Designing a minibinder against a DUF6875 domain from Nocardia stercoris

A histidine on one of the target's helices stood out at this site, with binder side chains clustered around it. The target was a DUF6875 domain-containing protein from Nocardia stercoris, and the binder was a helical minibinder of 72 residues.

Target sequence: MSETIVGRRSGIRWIPISDIEGCPPNEHGSLESLRMWIESFLTQPNPDLGRTGNVCPFTGPALERGMLWVGCMRGHRADIDALRGIVRDEFDIYPTLPAGRDASTSVLRAIITVLPEDTDYRIIDDVHQEFKSRFVDRGTMLGQFYPGCPQPGLWNKEFRPLSAPLPMLAVRTMVPSDFPFLAERPEWIDAYLRKFGSQLSAHARAAVADHLAAKL

Starting design: GLERLYEILAFLELLLFIAPPENREESIEEEFKKAKKEYSEEEVKEVMKEFFPEDQFEILWELYKEYRERNS

The predicted pose of the binder on its target:
């Protein structure tokens, strides 16, 4: 039996990315486009990234181990209440996703929802802003993606790693390299340190402290 | 499982971004110490190769092997 998880508020069906050939015909195009983007962009190096490495170091391993869950909202333009429903479903569902062999803290696990192409990108940003702190507090990250998303790359401020051909909202676990995204708010720094503080070596603690001082 | 090793490599990624160049090698070796303590040389090679593209893997793997030799 393929695994399917249904959002109670949104009605979205989330399935492992490996199962998208079995999805309803009206969802297949969106989910296939998502898979193609992941395989051609996130899992690959990029000359504009500003460092050596893949755009996302975790996504290739996640694909290989079946840790990516995907779904899409059917129909037209999502309004803000539809997006809130999706994000609340993702919040509730994410901790219940299978964790593979190493249960409770799988760093590779992600849930991704494709939105209708005509969704207003500003309401995607608004919902992201509304919910980010809630996800961060639990040791997870909420991400927004859409064509032309202006969020700069950490390593090259001219690079746009969140510019994707599809509008999307995604959830994944917080990883140690997320610190620069969290350094501007005391409550986000507190969440990061609750999750990772005991694992920081002396040099890592000093580097984190210096980074925070430079931002001030 | 290998998932903690992915977290160690994400600490490496963070340190490559924020650590001062003069302290970078020492910072990297602190993460190597964690990896050596919990994982075999082959486990580290496998995940590091998967996590980093080939050119970056070759640099980091050479550093890790040198670390293990000095601390064997």
């Amino acid at each position: 039996m393929s695994e399917t998880i249904v959002g109670r508020r949104s009605g979205i069906r989330w399935i492992p990315i490996s199962d998208i050939e079995g999805c309803p015909p009206n969802e297949h195009g969106s989910l296939e486009s998502l898979r193609m983007w992941i395989e051609s962009f996130l899992t690959q190096p990029n000359p504009d990234l500003g460092r050596t490495g893949n755009v996302c170091p975790f996504t290739g391993p996640a694909l290989e181990r079946g840790m990516l869950w995907v779904g899409c909202m059917r129909g037209h333009r999502a309004d803000i209440d539809a997006l809130r429903g999706i994000v609340r479903d993702e919040f509730d569902i994410y901790p219940t996703l299978p964790a593979g062999r190493d249960a409770s803290t799988s760093v590779l696990r992600a849930i991704i929802t494709v939105l209708p192409e005509d969704t207003d990108y500003r309401i995607i940003d608004d919902v992201h802003q509304e919910f980010k702190s809630r996800f961060v507090d639990r040791g997870t990250m909420l991400g927004q993606f859409y064509p032309g998303c202006p969020q700069p790359g950490l390593w090259n401020k001219e690079f746009r790693p969140l510019s994707a051909p599809l509008p999307m909202l995604a959830v994944r676990t917080m990883v140690p390299s997320d610190f620069p995204f969290l350094a501007e708010r005391p409550e986000w720094i507190d969440a990061y340190l609750r999750k990772f503080g005991s694992q920081l070596s002396a040099h890592a603690r000093a580097a984190v402290a210096d980074h925070l001082a430079a931002k001030l | 499982g290998l998932e903690r090793l992915y977290e160690i490599l994400a600490f490496l990624e963070l340190l490559l971004f924020i650590a001062p160049p003069e302290n970078r090698e020492e910072s990297i070796e602190e993460e190597f110490k964690k990896a050596k303590k919990e994982y075999s040389e082959e486990e580290v090679k496998e995940v590091m190769k998967e996590f980093f593209p080939e050119d970056q893997f070759e640099i980091l793997w050479e550093l890790y092997k040198e670390y293990r030799e000095r601390n064997s």

All structures and binding changes here were computed, and none was checked by measurement. In the starting model, the binder's helix 1 ran across target residues Phe58, Pro61, Val107 and Pro176. Helix 2 met that histidine, His203, while helices 3 and 4 reached the stretch from Thr52 to Arg65. Every substitution was made in the binder, on the best design so far.

1. The F11Y+E50N mutant was predicted to bind much less strongly than the starting design. Binder Phe11 had sat against the target's Pro176, Phe196, Gln199 and Leu200, and binder Glu50 had formed a salt bridge with Arg65. The mutant could not be placed reliably on the target. A hydroxyl in a mostly nonpolar pocket or the loss of a charge pair could each have been responsible.

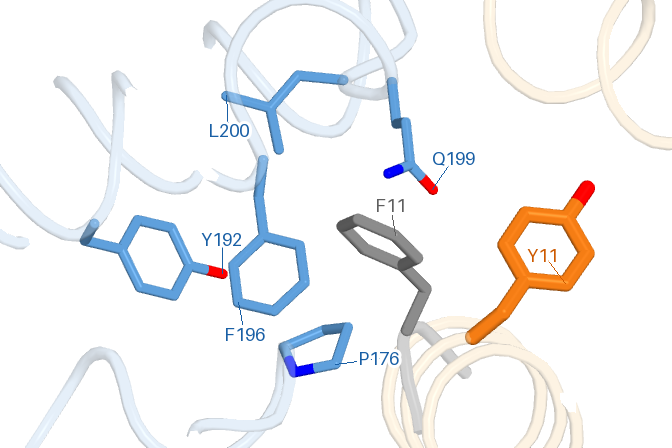
F11Y near target Pro176, Phe196, Gln199 and Leu200, with the old side chain gray, the new one orange and the target's residues blue. Dashes in these pictures mark polar contacts in a single prediction; the text goes by what most predictions agree on, which may be fewer bonds.

2. With A10Q+K34Y, predicted binding was greatly diminished. Ala10 in helix 1 had nestled against target Phe58 and Pro176, while Lys34 in helix 2 had hydrogen bonded to the backbone of target Gln199. No dependable binding mode emerged. Glutamine may have been too long for alanine's space, though the loss of the lysine could also have mattered.

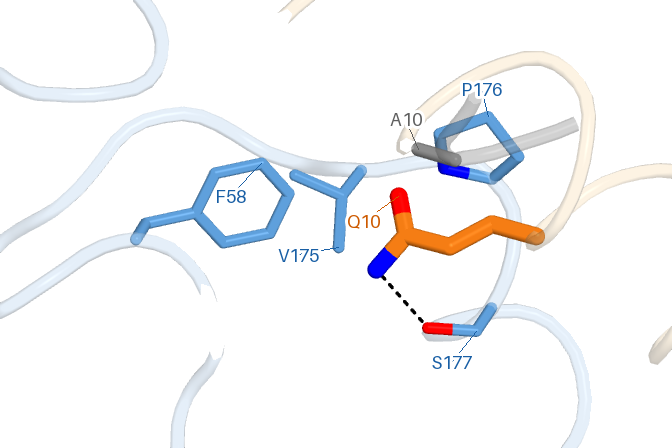
A10Q beside target Phe58, Pro176 and Ser177.

3. For E26V, the computed effect on binding was strongly unfavorable. Glu26 in helix 2 had both touched and hydrogen bonded to target His203, and with valine the complex became uncertain. Valine is shorter, cannot hydrogen bond through its side chain and is less at home in a helix, any of which might have contributed.

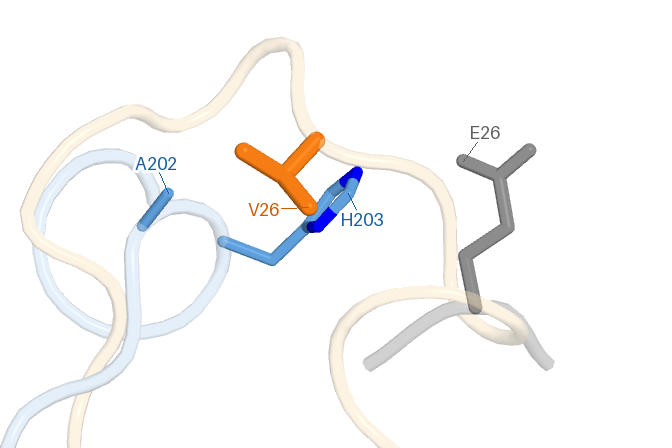
E26V next to target Ala202 and His203.

4. In terms of predicted binding, F51L was a large step backward. Phe51 in the binder's helix 3 had rested on target Pro57 and Phe58, and the leucine mutant found no convincing fit. Flat aromatic rings pair well with proline and with other aromatics, so hydrophobicity alone was probably not enough here.

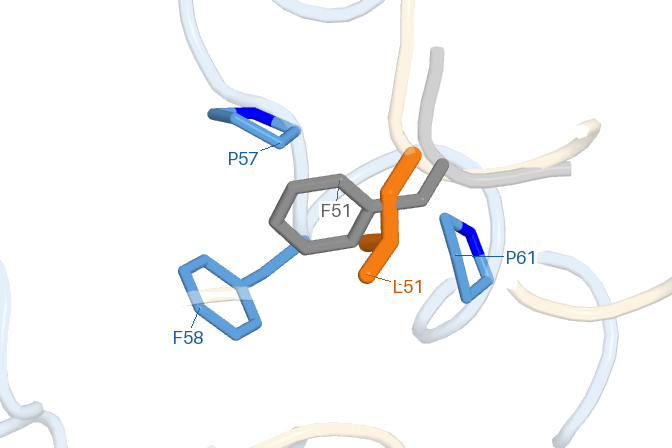
F51L with target Pro57, Phe58 and Pro61.

5. Modelled binding after E50Y+P53L deteriorated, though less severely than in the earlier mutants. Binder Glu50 had touched target Pro61 and paired with Arg65, despite lying near the like-charged Glu64. Pro53, in a binder loop, had touched target Gly53. The new arrangement was unresolved, and either the missing salt bridge or a looser loop could have been the cause.

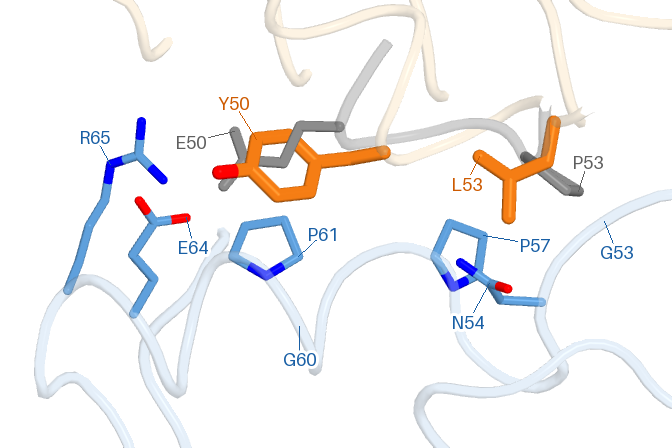
E50Y+P53L with target Gly53, Pro61, Glu64 and Arg65.

6. The E13D mutant seemed, by prediction, to bind far less strongly than the starting design, which still led. Glu13 in helix 1 had made a salt bridge to target Arg51 and a hydrogen bond to Ser177. Aspartate kept the charge but gave no trustworthy complex. Being one methylene shorter, it plausibly could not reach both partners.

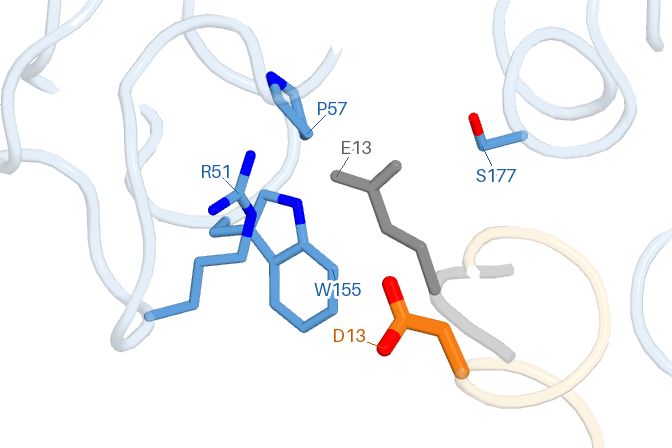
E13D near target Arg51 and Ser177.

7. With Y6W, predicted binding was greatly enhanced. Tyr6 in helix 1 had lain against target Pro61, Arg65, Val107 and Leu108 and hydrogen bonded to Arg65. Tryptophan gave up Arg65, kept the nonpolar neighbors and added Phe58, suggesting that filling this hydrophobic patch was worth more than the hydrogen bond. The backbone of binder Leu2 also gained a hydrogen bond to target Ser104, and binder Glu7 reached Pro176. This became the best design so far.

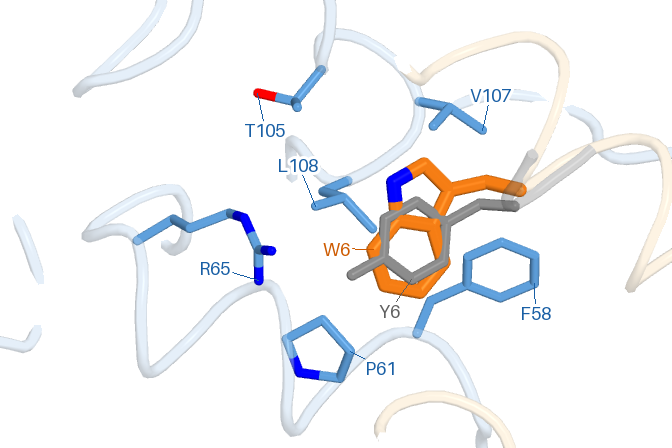
Y6W among target Phe58, Pro61, Arg65, Val107 and Leu108.

8. For W6M+L14Y, the computed effect was heavily unfavorable relative to the Y6W design. Methionine replaced the ring that had just filled the patch, while tyrosine replaced Leu14, which had fitted against target Ser177, Phe179 and Pro180. The model could not settle on a placement. Too little bulk at one position or too much at the other might have explained it.

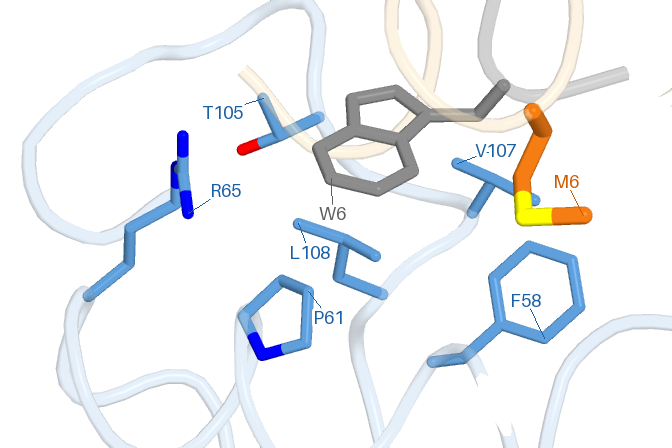
W6M with target Phe58, Pro61, Val107 and Leu108.

9. As far as predicted binding went, I18V was a major setback. Ile18, late in helix 1, had leaned on target Ala207, Val208 and His211. Valine lacks just one methyl group, yet the binder's position became doubtful. The extra reach of isoleucine probably helped it meet that target helix.

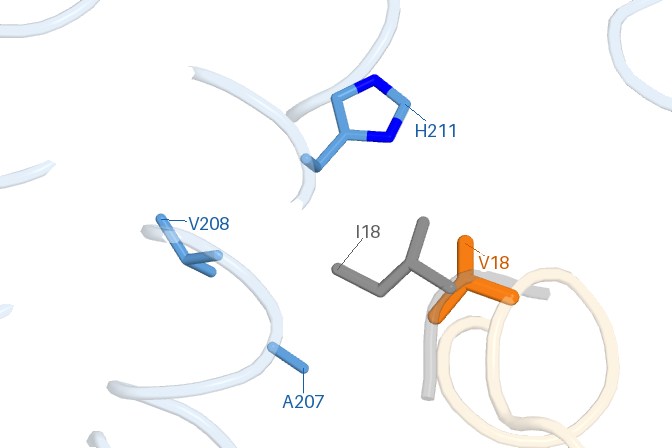
I18V facing target Ala207, Val208 and His211.

10. Modelled binding after F51I deteriorated sharply. The ring that had covered target Pro57 and Phe58 was gone again, and no reliable complex took shape. Leucine and isoleucine had now each fallen short as single substitutions, which pointed to a need for the size or flatness of phenylalanine.

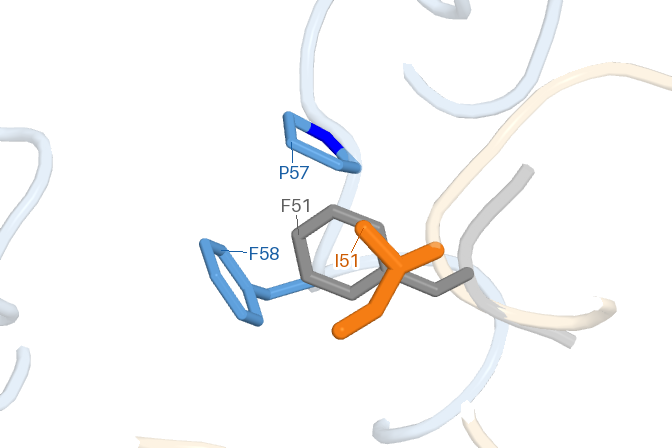
F51I beside target Pro57 and Phe58.

11. The L2G+E13Y mutant was expected to bind much more weakly than the best design so far, and its docking was unclear. Binder Leu2 had bonded to target Ser104 through its backbone, which glycine could still do, although glycine tends to fray helices. Tyrosine removed the charge that Glu13 had offered target Arg51. That fitted the E13D result, but the two substitutions could not be separated.

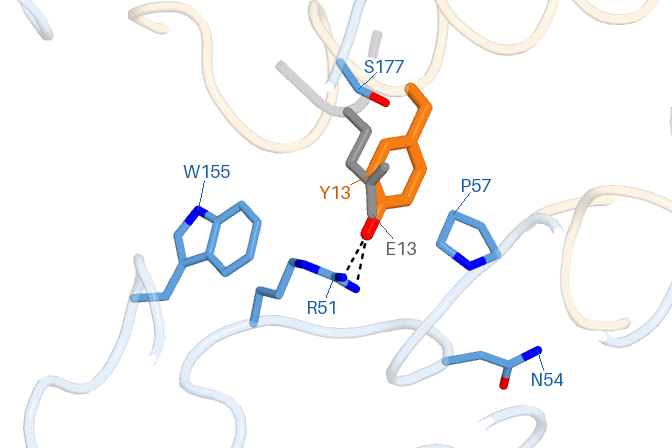
E13Y with target Arg51, Trp155 and Ser177.

12. With I18V+E50I, computed binding was much diminished. The pair shortened the side chain facing target Ala207, Val208 and His211 and removed the salt bridge partner of Arg65, leaving no credible binding mode. Since I18V had already fared very badly alone, this said little about binder position 50.

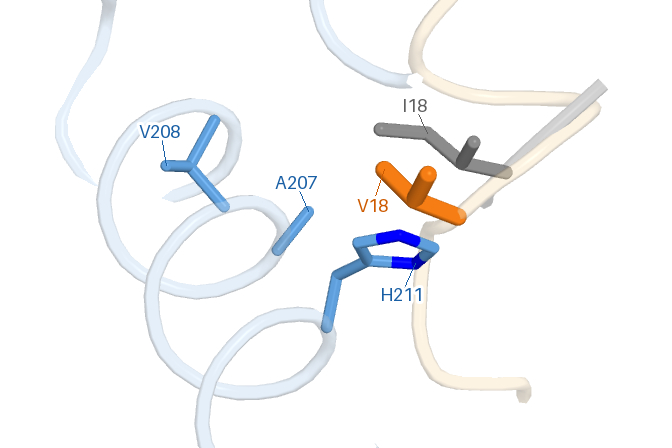
I18V near target Ala207, Val208 and His211.

13. For F17Q, the predicted effect on binding was favorable. Phe17 in helix 1 had touched target Leu154, Trp155 and Pro180, whereas glutamine lay against Arg51 and Trp155. A slimmer, polar side chain may have better suited a spot beside a charged loop residue. Elsewhere, binder Ile18 reached Trp155, Glu3 touched Ser104 and Glu7 hydrogen bonded to Gln199, while Glu13 lost its close packing with Ser177 but kept the hydrogen bond. F17Q was carried forward alongside Y6W.

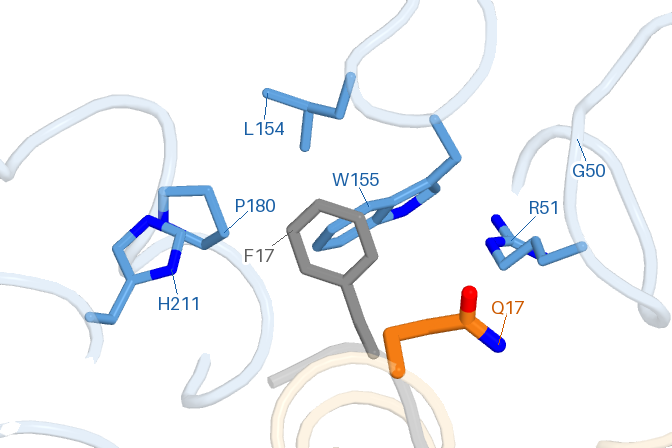
F17Q among target Arg51, Leu154, Trp155 and Pro180.

14. In modelled binding, A10D+E31Q was a long step backward from the new best design. Ala10 had been tucked against target Phe58 and Pro176, and Glu31 in helix 2 had hydrogen bonded to target Ser201. The mutant's orientation could not be pinned down. Burying a charge beside nonpolar rings seemed the likelier cost, since glutamine can still hydrogen bond, but neither substitution was tried alone.

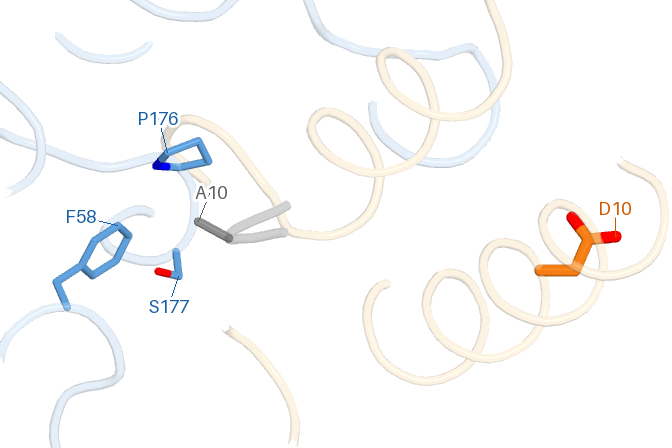
A10D next to target Phe58, Pro176 and Ser177.

15. Predicted binding after N23V+E31D fell steeply. In helix 2, Asn23 had touched target His203 and Glu31 had bonded to Ser201, but the mutant yielded no firm model of the complex. Valine may have fitted poorly beside the histidine, or aspartate may have been too short to reach the serine.

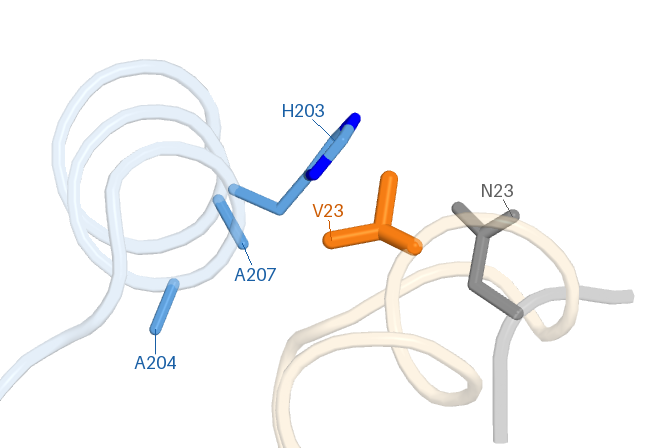
N23V with target His203, Ala204 and Ala207.

16. The E13R+E50M mutant appeared in the computation to bind far less strongly than the best design so far. It removed the acidic partners of target Arg51 and Arg65, and no well-defined complex remained. Arginine at binder position 13 would probably have repelled Arg51, although the share due to methionine was unknown.

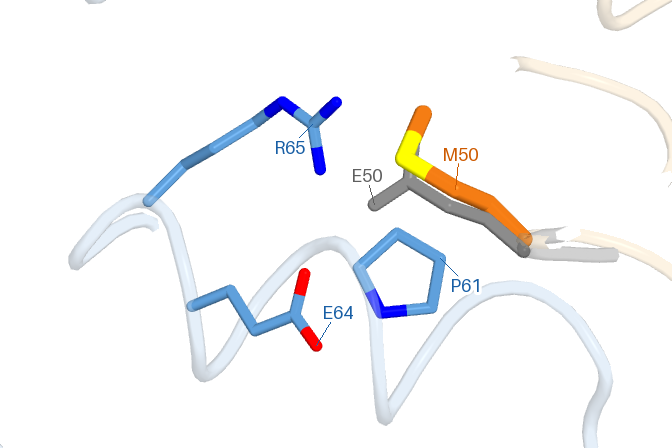
E50M near target Pro61, Glu64 and Arg65.

17. With E3D+A10S, predicted binding was enhanced. Binder Glu3 had only touched target Ser104 and Val107. Aspartate sat against Thr105, Ser106 and Val107, hydrogen bonding to the Ser106 side chain and the backbones of Ser106 and Val107. Ser10 kept alanine's contacts with Phe58 and Pro176 and added hydrogen bonds to the side chain and backbone of target Ser177. Serine was presumably small enough to fit where glutamine and aspartate may not have been. Both substitutions were kept, and the credit could not be divided.

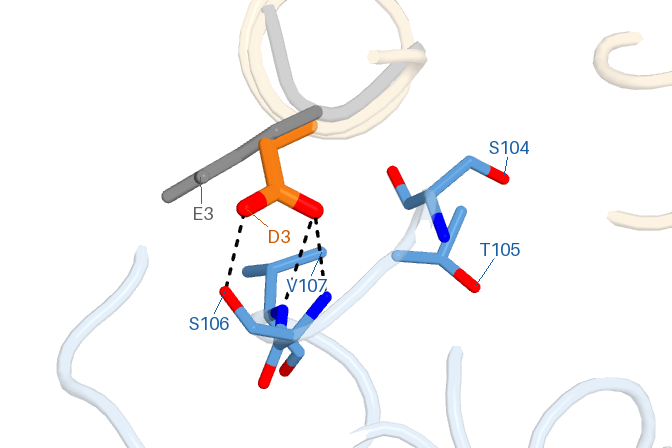
E3D with target Ser104, Thr105, Ser106 and Val107.

The best design overall carried E3D+Y6W+A10S+F17Q. It was predicted to bind far better than the start, with a confidently modelled interface.

Final design: GLDRLWEILSFLELLLQIAPPENREESIEEEFKKAKKEYSEEEVKEVMKEFFPEDQFEILWELYKEYRERNS

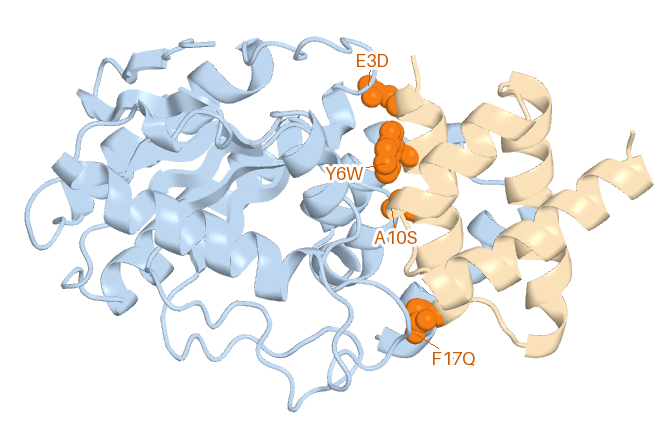
The final complex, with the target pale blue, the binder pale orange and the side chains that differ from the start as orange spheres.

The predictions favored an interface carried by the binder's helix 1. They preferred tryptophan at position 6 against target Phe58, Pro61, Val107 and Leu108, a full-length glutamate at 13 for Arg51 and Ser177, glutamine at 17 beside Arg51 and Trp155, and isoleucine at 18 against Ala207, Val208 and His211. Aspartate at 3 and a small serine at 10, which bonded to target Ser106 and Ser177 respectively, were favored as a pair. Beyond that helix, the models preferred glutamate at 26 beside His203 and phenylalanine at 51 over Pro57 and Phe58.

Binder Phe11, Leu14, Asn23, Glu31, Lys34 and Glu50 also looked worth keeping, though they were only changed in pairs. The predictions argued against shortening the side chains at 13 and 18, putting valine at 26 or replacing the ring at 51 with an aliphatic group, and more tentatively against bulk or charge at 10.